Student: What is the target?

Tutor: CcdB from Alphaproteobacteria, a member of a family of bacterial toxins. The site combines a hydrophobic patch of loops and strands with the helix near the end of the chain.

Student: Here is the target sequence: MAQFDVHRNLSGDERVPFLLDVQSPVLSSLKTRVVIPVVPLSEYPVPMSRINPVVEIAGVAYVLATTELAGAPATLLGEIVASLSDKRHDIVNAIDFLHQGY

And the starting minibinder: SDADLSEEDKKVLERFVGLLKQAYKRFGIKMKSEATIRSIARKALAEYKELMEGVDDKEDRREALIMLAHIFFAAYAN

Folding the sequences together gives this model.
Amino acid sequence: MAQFDVHRNLSGDERVPFLLDVQSPVLSSLKTRVVIPVVPLSEYPVPMSRINPVVEIAGVAYVLATTELAGAPATLLGEIVASLSDKRHDIVNAIDFLHQGY
Amino acid sequence: SDADLSEEDKKVLERFVGLLKQAYKRFGIKMKSEATIRSIARKALAEYKELMEGVDDKEDRREALIMLAHIFFAAYAN
Repeated sequence: MAQFDVHRNLSGDERVPFLLDVQSPVLSSLKTRVVIPVVPLSEYPVPMSRINPVVEIAGVAYVLATTELAGAPATLLGEIVASLSDKRHDIVNAIDFLHQGY
Repeated sequence: SDADLSEEDKKVLERFVGLLKQAYKRFGIKMKSEATIRSIARKALAEYKELMEGVDDKEDRREALIMLAHIFFAAYAN
């Protein structure tokens, strides 16, 4: 699995179809992955463009719920369905903005 | 002990404390005591120092610090 791969969410929470793996490559040995929930735009009606990038996966719009960023066991990360490595700068900027002052 | 930490280590410790407190607030989880949060932060600092040996890139180090805060929050929040 690589940073910015989008995985099916195996937690059983149908409101969150995918998890975006944002784990730093320098932490690749850890069994916990830091993830951002990927949720349908319909479930997230007011995305803030800087913090909540909107992305397209297989022609459908999703929101990166950056404020819900969390560590999760790698066992919750299912099939890889896309890569958002081409959005790296937008994603890193959103994460940095969330942690501004730290 | 905190008294034996370098100035850089003290700064990193405080950053972990701040990030852990932020995570408690964002998720609406009952915040642990100051002493408990600092204990978690010391564990995160110890792991950070081990994993960052030989890592000089400032962006890599900042990313790792943020990620470790969330990893340790997930391990100890409840």

How do they meet?

Tutor: Binder helix 1 lies by target L98, H99 and Y102, helix 2 by target V26 and L27, and helix 3 runs across target V22, L27, V34 and H99. Every structure here, and every gain, loss or tie, is a computed estimate rather than a measurement.

Student: With the start as the current lead, what does D60→Y in helix 3 do?

Tutor: Predicted affinity is far lower. Binder D60 rests against target V26, while the mutant has no reliable placement on the target. The ring may be too bulky here.

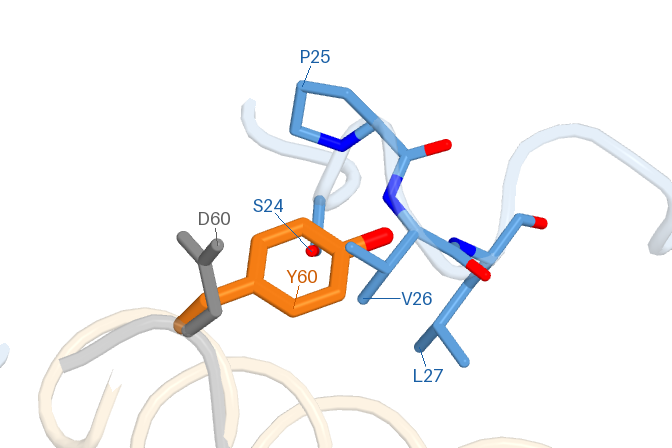
D60→Y, overlaid on the lead's pose near target S24, V26 and L27, with the old side chain gray, the new one orange and target residues blue. In every panel, a dashed line is a polar contact in that particular model; only those that persist from model to model count as bonds in the text.

Student: And G18→M/D60→M, in helices 1 and 3?

Tutor: It comes out behind in the prediction. M18 turns glycine's faint contact with target Y102 into proper packing, and M60 still meets target V26. However, binder Q22 and R62 lose hydrogen bonds to the backbone of target L98 and H99, respectively, which may outweigh the added contact.

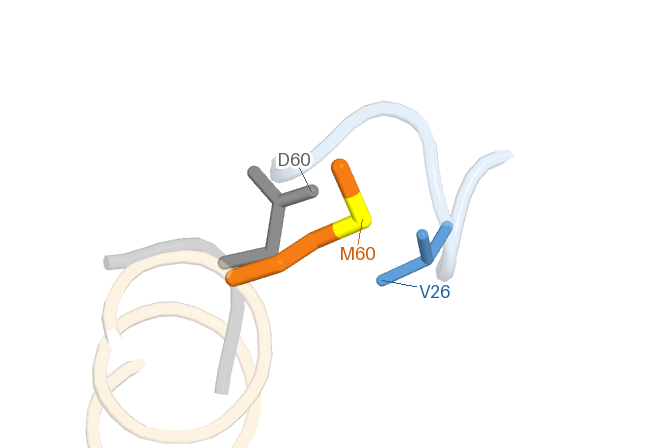
D60→M beside target V26.

Student: What about L19→K/F27→Y, both in helix 1?

Tutor: The pair is expected to reduce affinity sharply, and no dependable complex emerges. Binder L19 lies against target H99 and Y102, and binder F27 against target E68. Replacing leucine with a charged residue could spoil the ring contacts, but neither substitution is isolated.

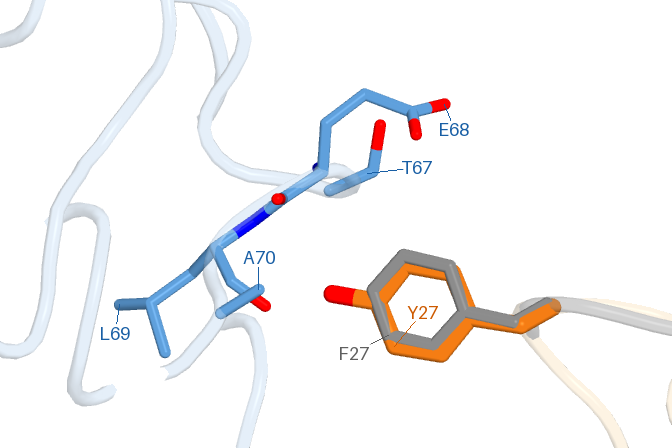
F27→Y, overlaid on the lead's pose near target T67, E68 and L69.

Student: F27→Y/L68→V?

Tutor: That is predicted to be very harmful, with the docking left uncertain. Binder L68, in helix 3, touches target L27, and valine is shorter and less suited to helices. The tyrosine's added hydroxyl could also be responsible.

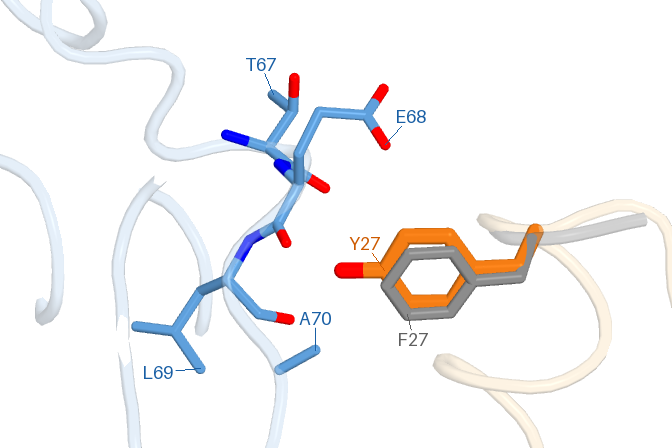
F27→Y, superimposed on the lead's pose by target E68 and A70.

Student: What happens with R62→L in helix 3?

Tutor: The mutant falls far behind in the prediction, without a trustworthy pose. Binder R62 hydrogen-bonds to the backbone of target H99 and Y102. A leucine side chain cannot, so this position probably needs a polar tip.

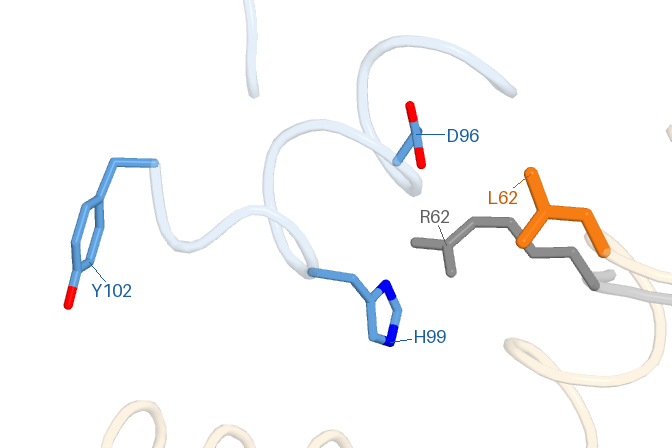
R62→L near target D96, H99 and Y102.

Student: And F27→K/I71→P?

Tutor: Predicted affinity is much lower, and the binder's position is unresolved. Lysine replaces the ring beside target E68, while proline replaces the isoleucine covering target T32 and V34. Proline probably disrupts helix 3, though its effect is not separated from the lysine's.

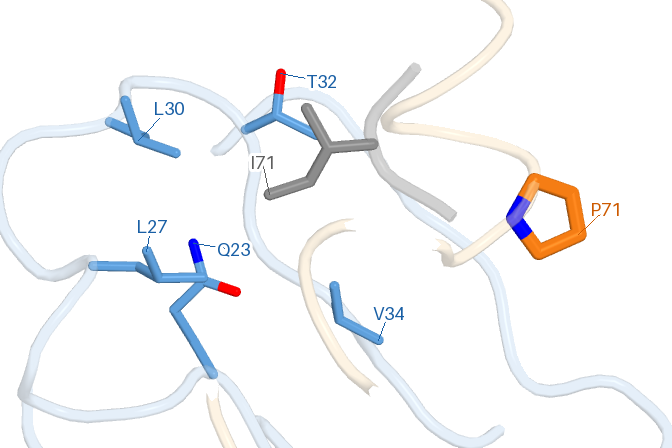
I71→P, overlaid on the lead's pose near target L30, T32 and V34.

Student: How does L19→E/R62→W fare?

Tutor: It is expected to reduce affinity greatly, and gives no credible pose. Both original residues engage target H99 and Y102. Glutamate puts charge into a nonpolar contact, and tryptophan lacks arginine's flexible, charged end, so either could undermine that grip.

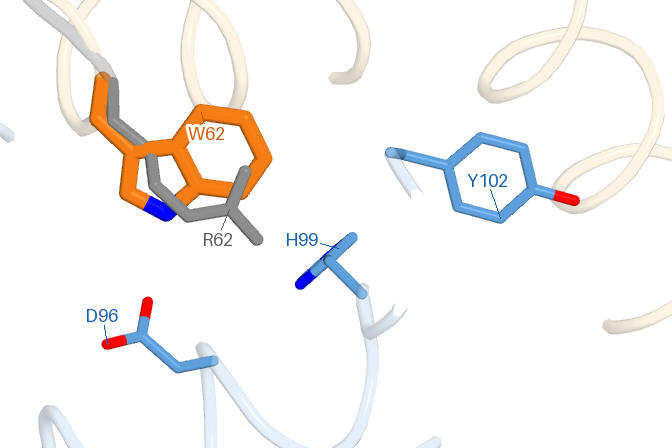
R62→W, overlaid on the lead's pose near target D96, H99 and Y102.

Student: What of E63→S/A64→S in helix 3?

Tutor: The prediction puts it far behind, with no reliable docking. Binder E63 hydrogen-bonds to target Q3 and touches target S24, while binder A64 meets target L27. Two serines may offer too little reach, hydrophobic surface and helix support.

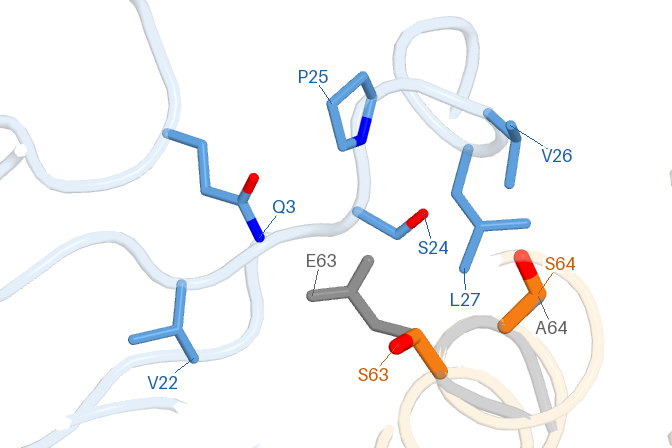
E63→S/A64→S, overlaid on the lead's pose near target Q3, S24 and L27.

Student: And F27→Y/E47→V?

Tutor: This is predicted to be strongly harmful, again with an uncertain pose. Binder E47, in helix 2, only grazes target L30, so that contact explains little. Tyrosine at binder position 27 is now common to three poor mutants, making it suspect, although it never appears alone.

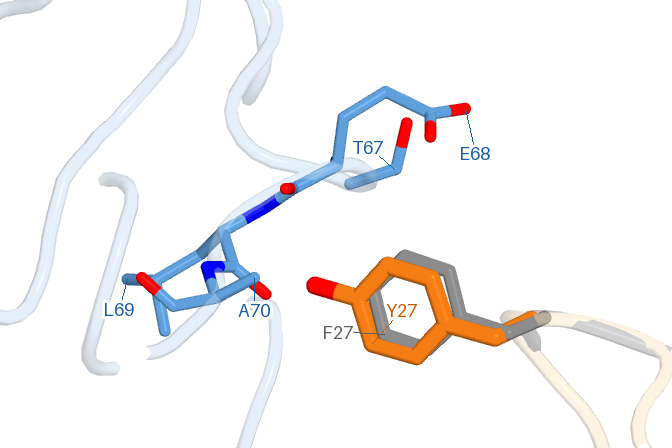
F27→Y, placed on the lead's pose beside target E68 and L69.

Student: G18→I/R62→N?

Tutor: Predicted affinity is lower. I18 gains packing against target Y102, but N62 merely brushes target D96, without arginine's backbone bonds. Binder L19 loses target Y102, and binder Q22 and R26 lose bonds to the backbone of target L98 and T67. Asparagine may be too short, or isoleucine may displace helix 1.

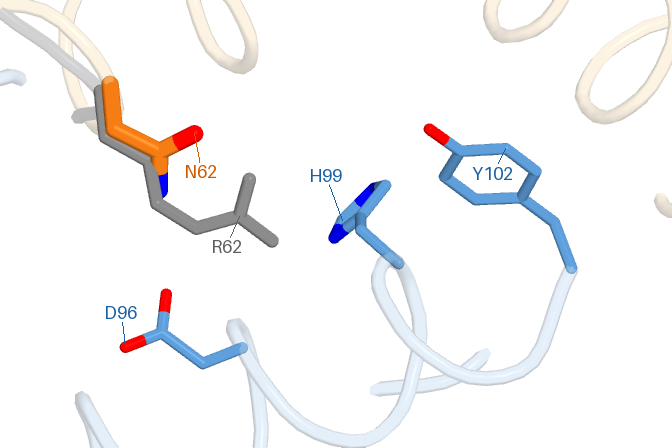
R62→N near target D96, H99 and Y102.

Student: What does M67→Q in helix 3 do?

Tutor: It comes out ahead in the prediction and becomes the current lead. Methionine lies against target V22, L27 and V34. Glutamine keeps V34, adds target Q23 and S24, and hydrogen-bonds to the backbone of target V22 and S24. Its amide apparently satisfies backbone groups within an otherwise greasy patch. Binder R26 also gains packing with target T67, though binder R62 loses its bond to target H99.

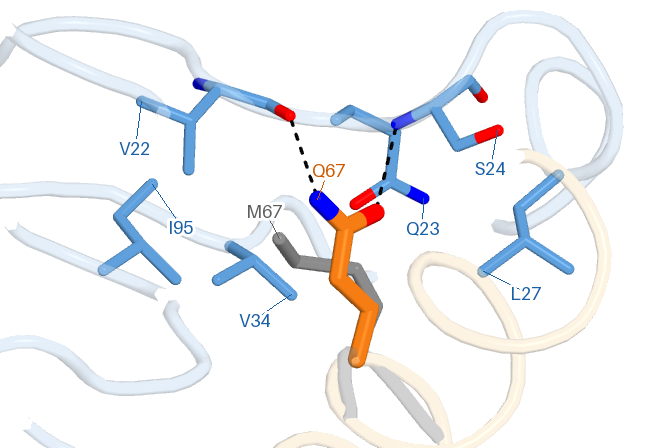
M67→Q among target V22, Q23, S24 and V34.

Student: Building on that, E47→N/I66→V?

Tutor: It is expected to reduce affinity substantially. N47 gives up a marginal contact with target L30, and V66, in helix 3, still touches target H99. Yet binder R15 loses a bond to the backbone of target Y102, binder L19 leaves target H99, and binder R26 leaves target T67. Slightly altered packing may be shifting helix 1.

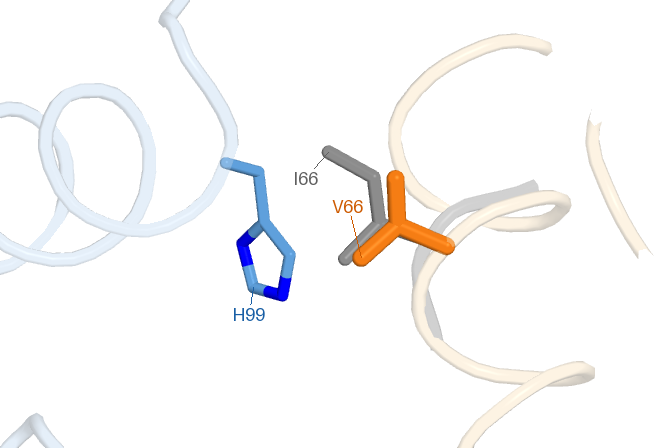
I66→V beside target H99.

Student: And E63→M/A75→I?

Tutor: The pair is predicted to be helpful, and both substitutions join the current lead. Binder E63 hydrogen-bonds to target Q3 and S24, whereas M63 settles against target V92 and I95, a natural match for a flexible hydrophobic chain. I75 skims target T32, where alanine has no stable contact. The contacts point to methionine, but the pair shares the credit.

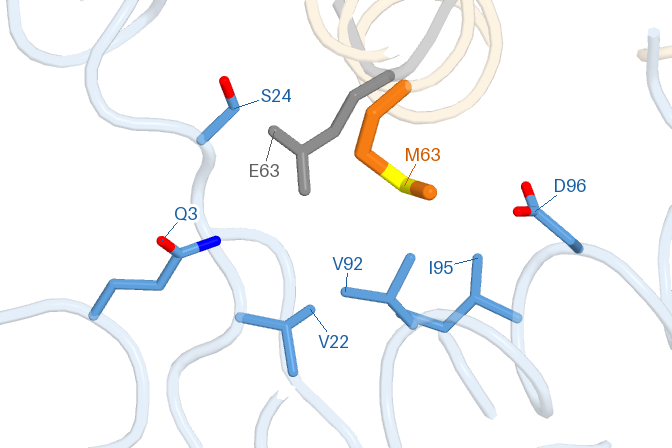
E63→M near target Q3, S24, V92 and I95.

Student: How about L19→D/V55→T?

Tutor: Predicted affinity is far lower. Binder L19 touches target H99, while D19 meets target Y102 instead. T55, in a loop, keeps valine's contact with target V26. Binder E59 and D60 gain contacts around target V92, S24 and P25, but binder Q67 loses its packing with S24. Making two hydrophobic contacts polar plausibly costs more than the rearrangement returns.

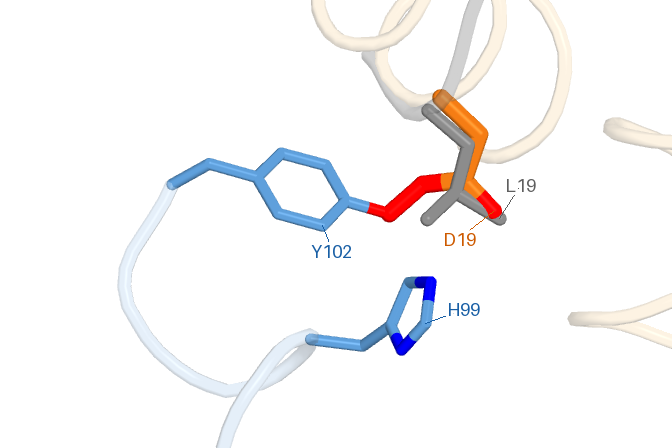
L19→D near target H99 and Y102.

Student: I66→H/Q67→L?

Tutor: It lands far behind in the prediction, with no dependable binding arrangement. Leucine cannot make glutamine's bonds to the backbone of target V22 and S24, and histidine puts a polar ring where isoleucine meets target H99. Either may contribute.

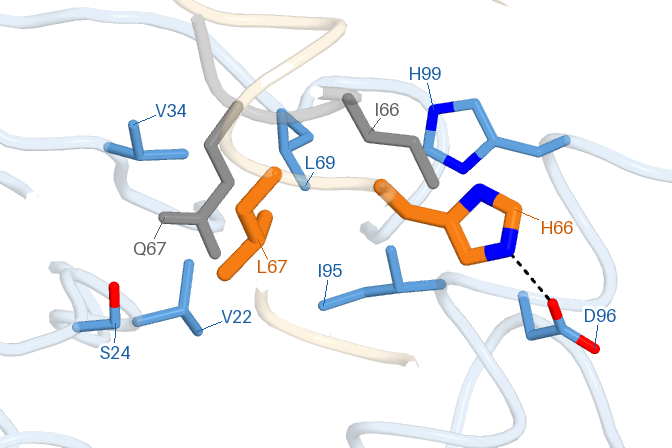
I66→H/Q67→L, overlaid on the lead's pose near target V22, S24 and H99.

Student: And R26→F/F27→Q in helix 1?

Tutor: The pair is predicted to be harmless but no help, so the current lead stays. F26 keeps arginine's contact with target L98 but loses target T67. Q27 trades the ring's contact with target E68 for light touches on target L69 and A70. Binder I71 gains target L30, while binder E59 comes close to the like-charged target D96. These effects may cancel, and phenylalanine at binder position 27 seems replaceable in this context.

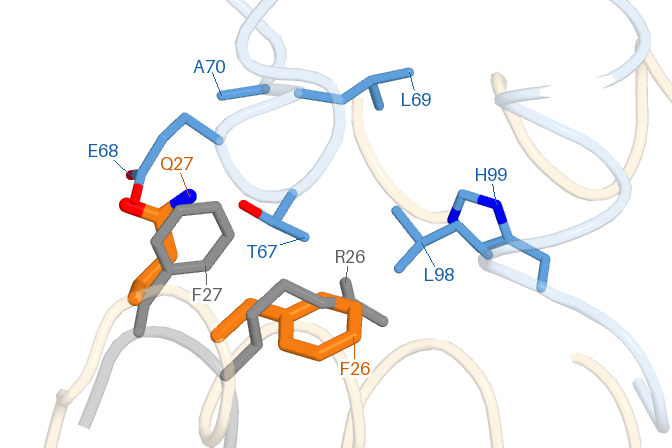
R26→F/F27→Q near target T67, E68, L69 and L98.

Student: What about Q22→M/E59→D?

Tutor: It is expected to enhance affinity, and both are carried into the current lead. Binder Q22 by now only grazes target L98 and H99, while M22 lies against target H99 and Y102, whose rings suit its sulfur-containing chain. Neither residue at binder position 59 holds a lasting contact, so methionine is the likelier cause, though it is not isolated.

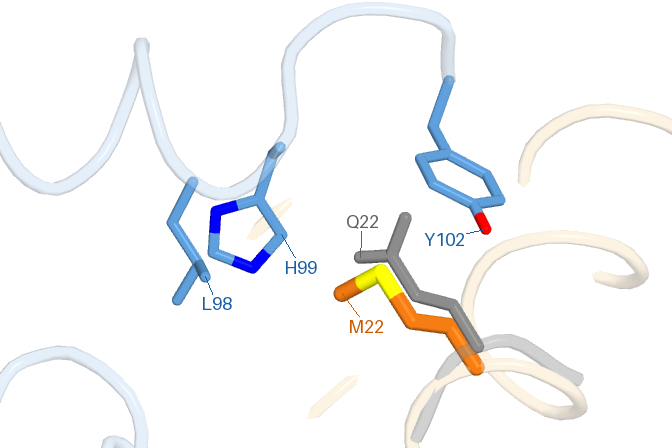
Q22→M near target L98, H99 and Y102.

Student: I66→V/Q67→R?

Tutor: The prediction has it far behind, with the pose in doubt. Valine trims the side chain touching target H99. Arginine can donate hydrogen bonds, but may be too long and too charged for glutamine's niche by target V22 and S24.

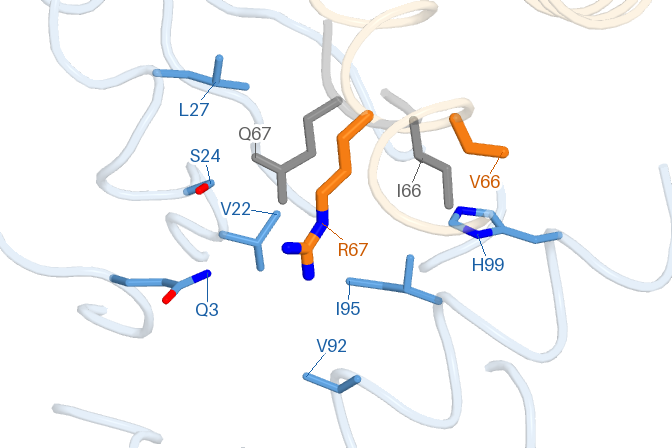
I66→V/Q67→R, overlaid on the lead's pose near target V22, S24 and H99.

Student: And Q67→I alone?

Tutor: Predicted affinity is much lower. Isoleucine contacts target Q23, L27 and V34 but forfeits the backbone bonds. Binder A64 loses target L27, while binder L51 gains it and binder R62 bonds to the backbone of target H99 and Y102. Those gains apparently cannot replace the amide, and isoleucine's branched shape may also fit poorly.

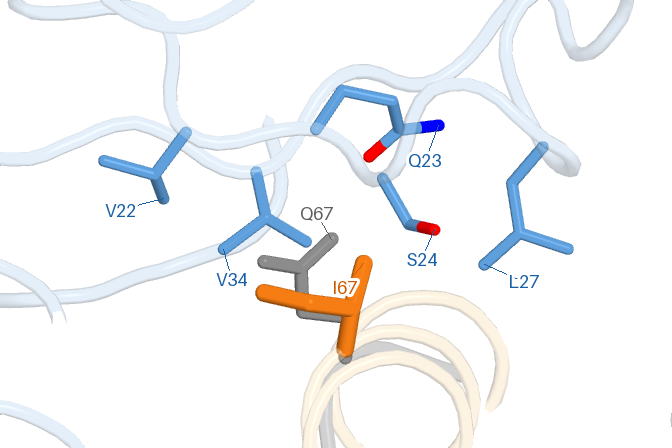
Q67→I among target V22, Q23, S24, L27 and V34.

Student: Which design is best overall?

Tutor: The one carrying Q22→M/E59→D/E63→M/M67→Q/A75→I. Its modelled interface is confident, and it comes out far ahead of the start in the prediction. Its sequence is: SDADLSEEDKKVLERFVGLLKMAYKRFGIKMKSEATIRSIARKALAEYKELMEGVDDKDDRRMALIQLAHIFFAIYAN

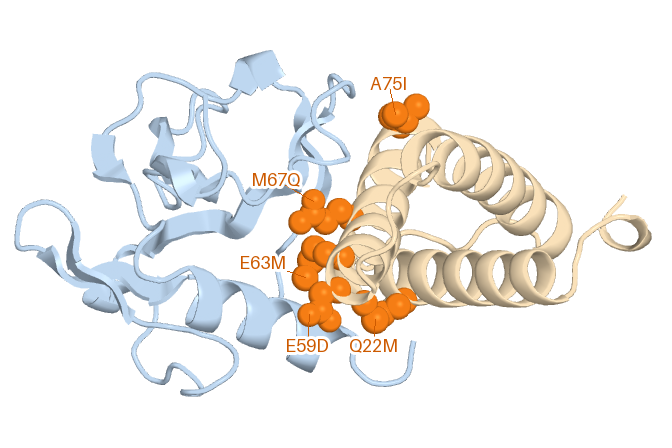
The whole final complex, with the target pale blue, the binder pale orange and side chains that differ from the start as orange spheres.

Student: So what does this target want from a binder?

Tutor: The predictions favor hydrophobic coverage around well-placed polar side chains. The clearest case is glutamine at binder position 67, bonding to the backbone of target V22 and S24. Arginine suits binder position 62, forming a salt bridge with target D96 in the final model, and binder H70 hydrogen-bonds to target H99, although no mutant tests it.

Around these, they favor binder L19, M22 and I66 against the rings of target H99 and Y102, and binder M63 against target I95. Binder A64 and L68 cover target L27, and binder I71 covers target T32 and V34. Binder positions 26 and 27 allow some variation.

They disfavor isoleucine at binder position 67, leucine at 62 and tyrosine at 60. On the weaker evidence of paired substitutions, also avoid charge at 19, tyrosine at 27, valine or histidine at 66, leucine or arginine at 67, and proline within helix 3.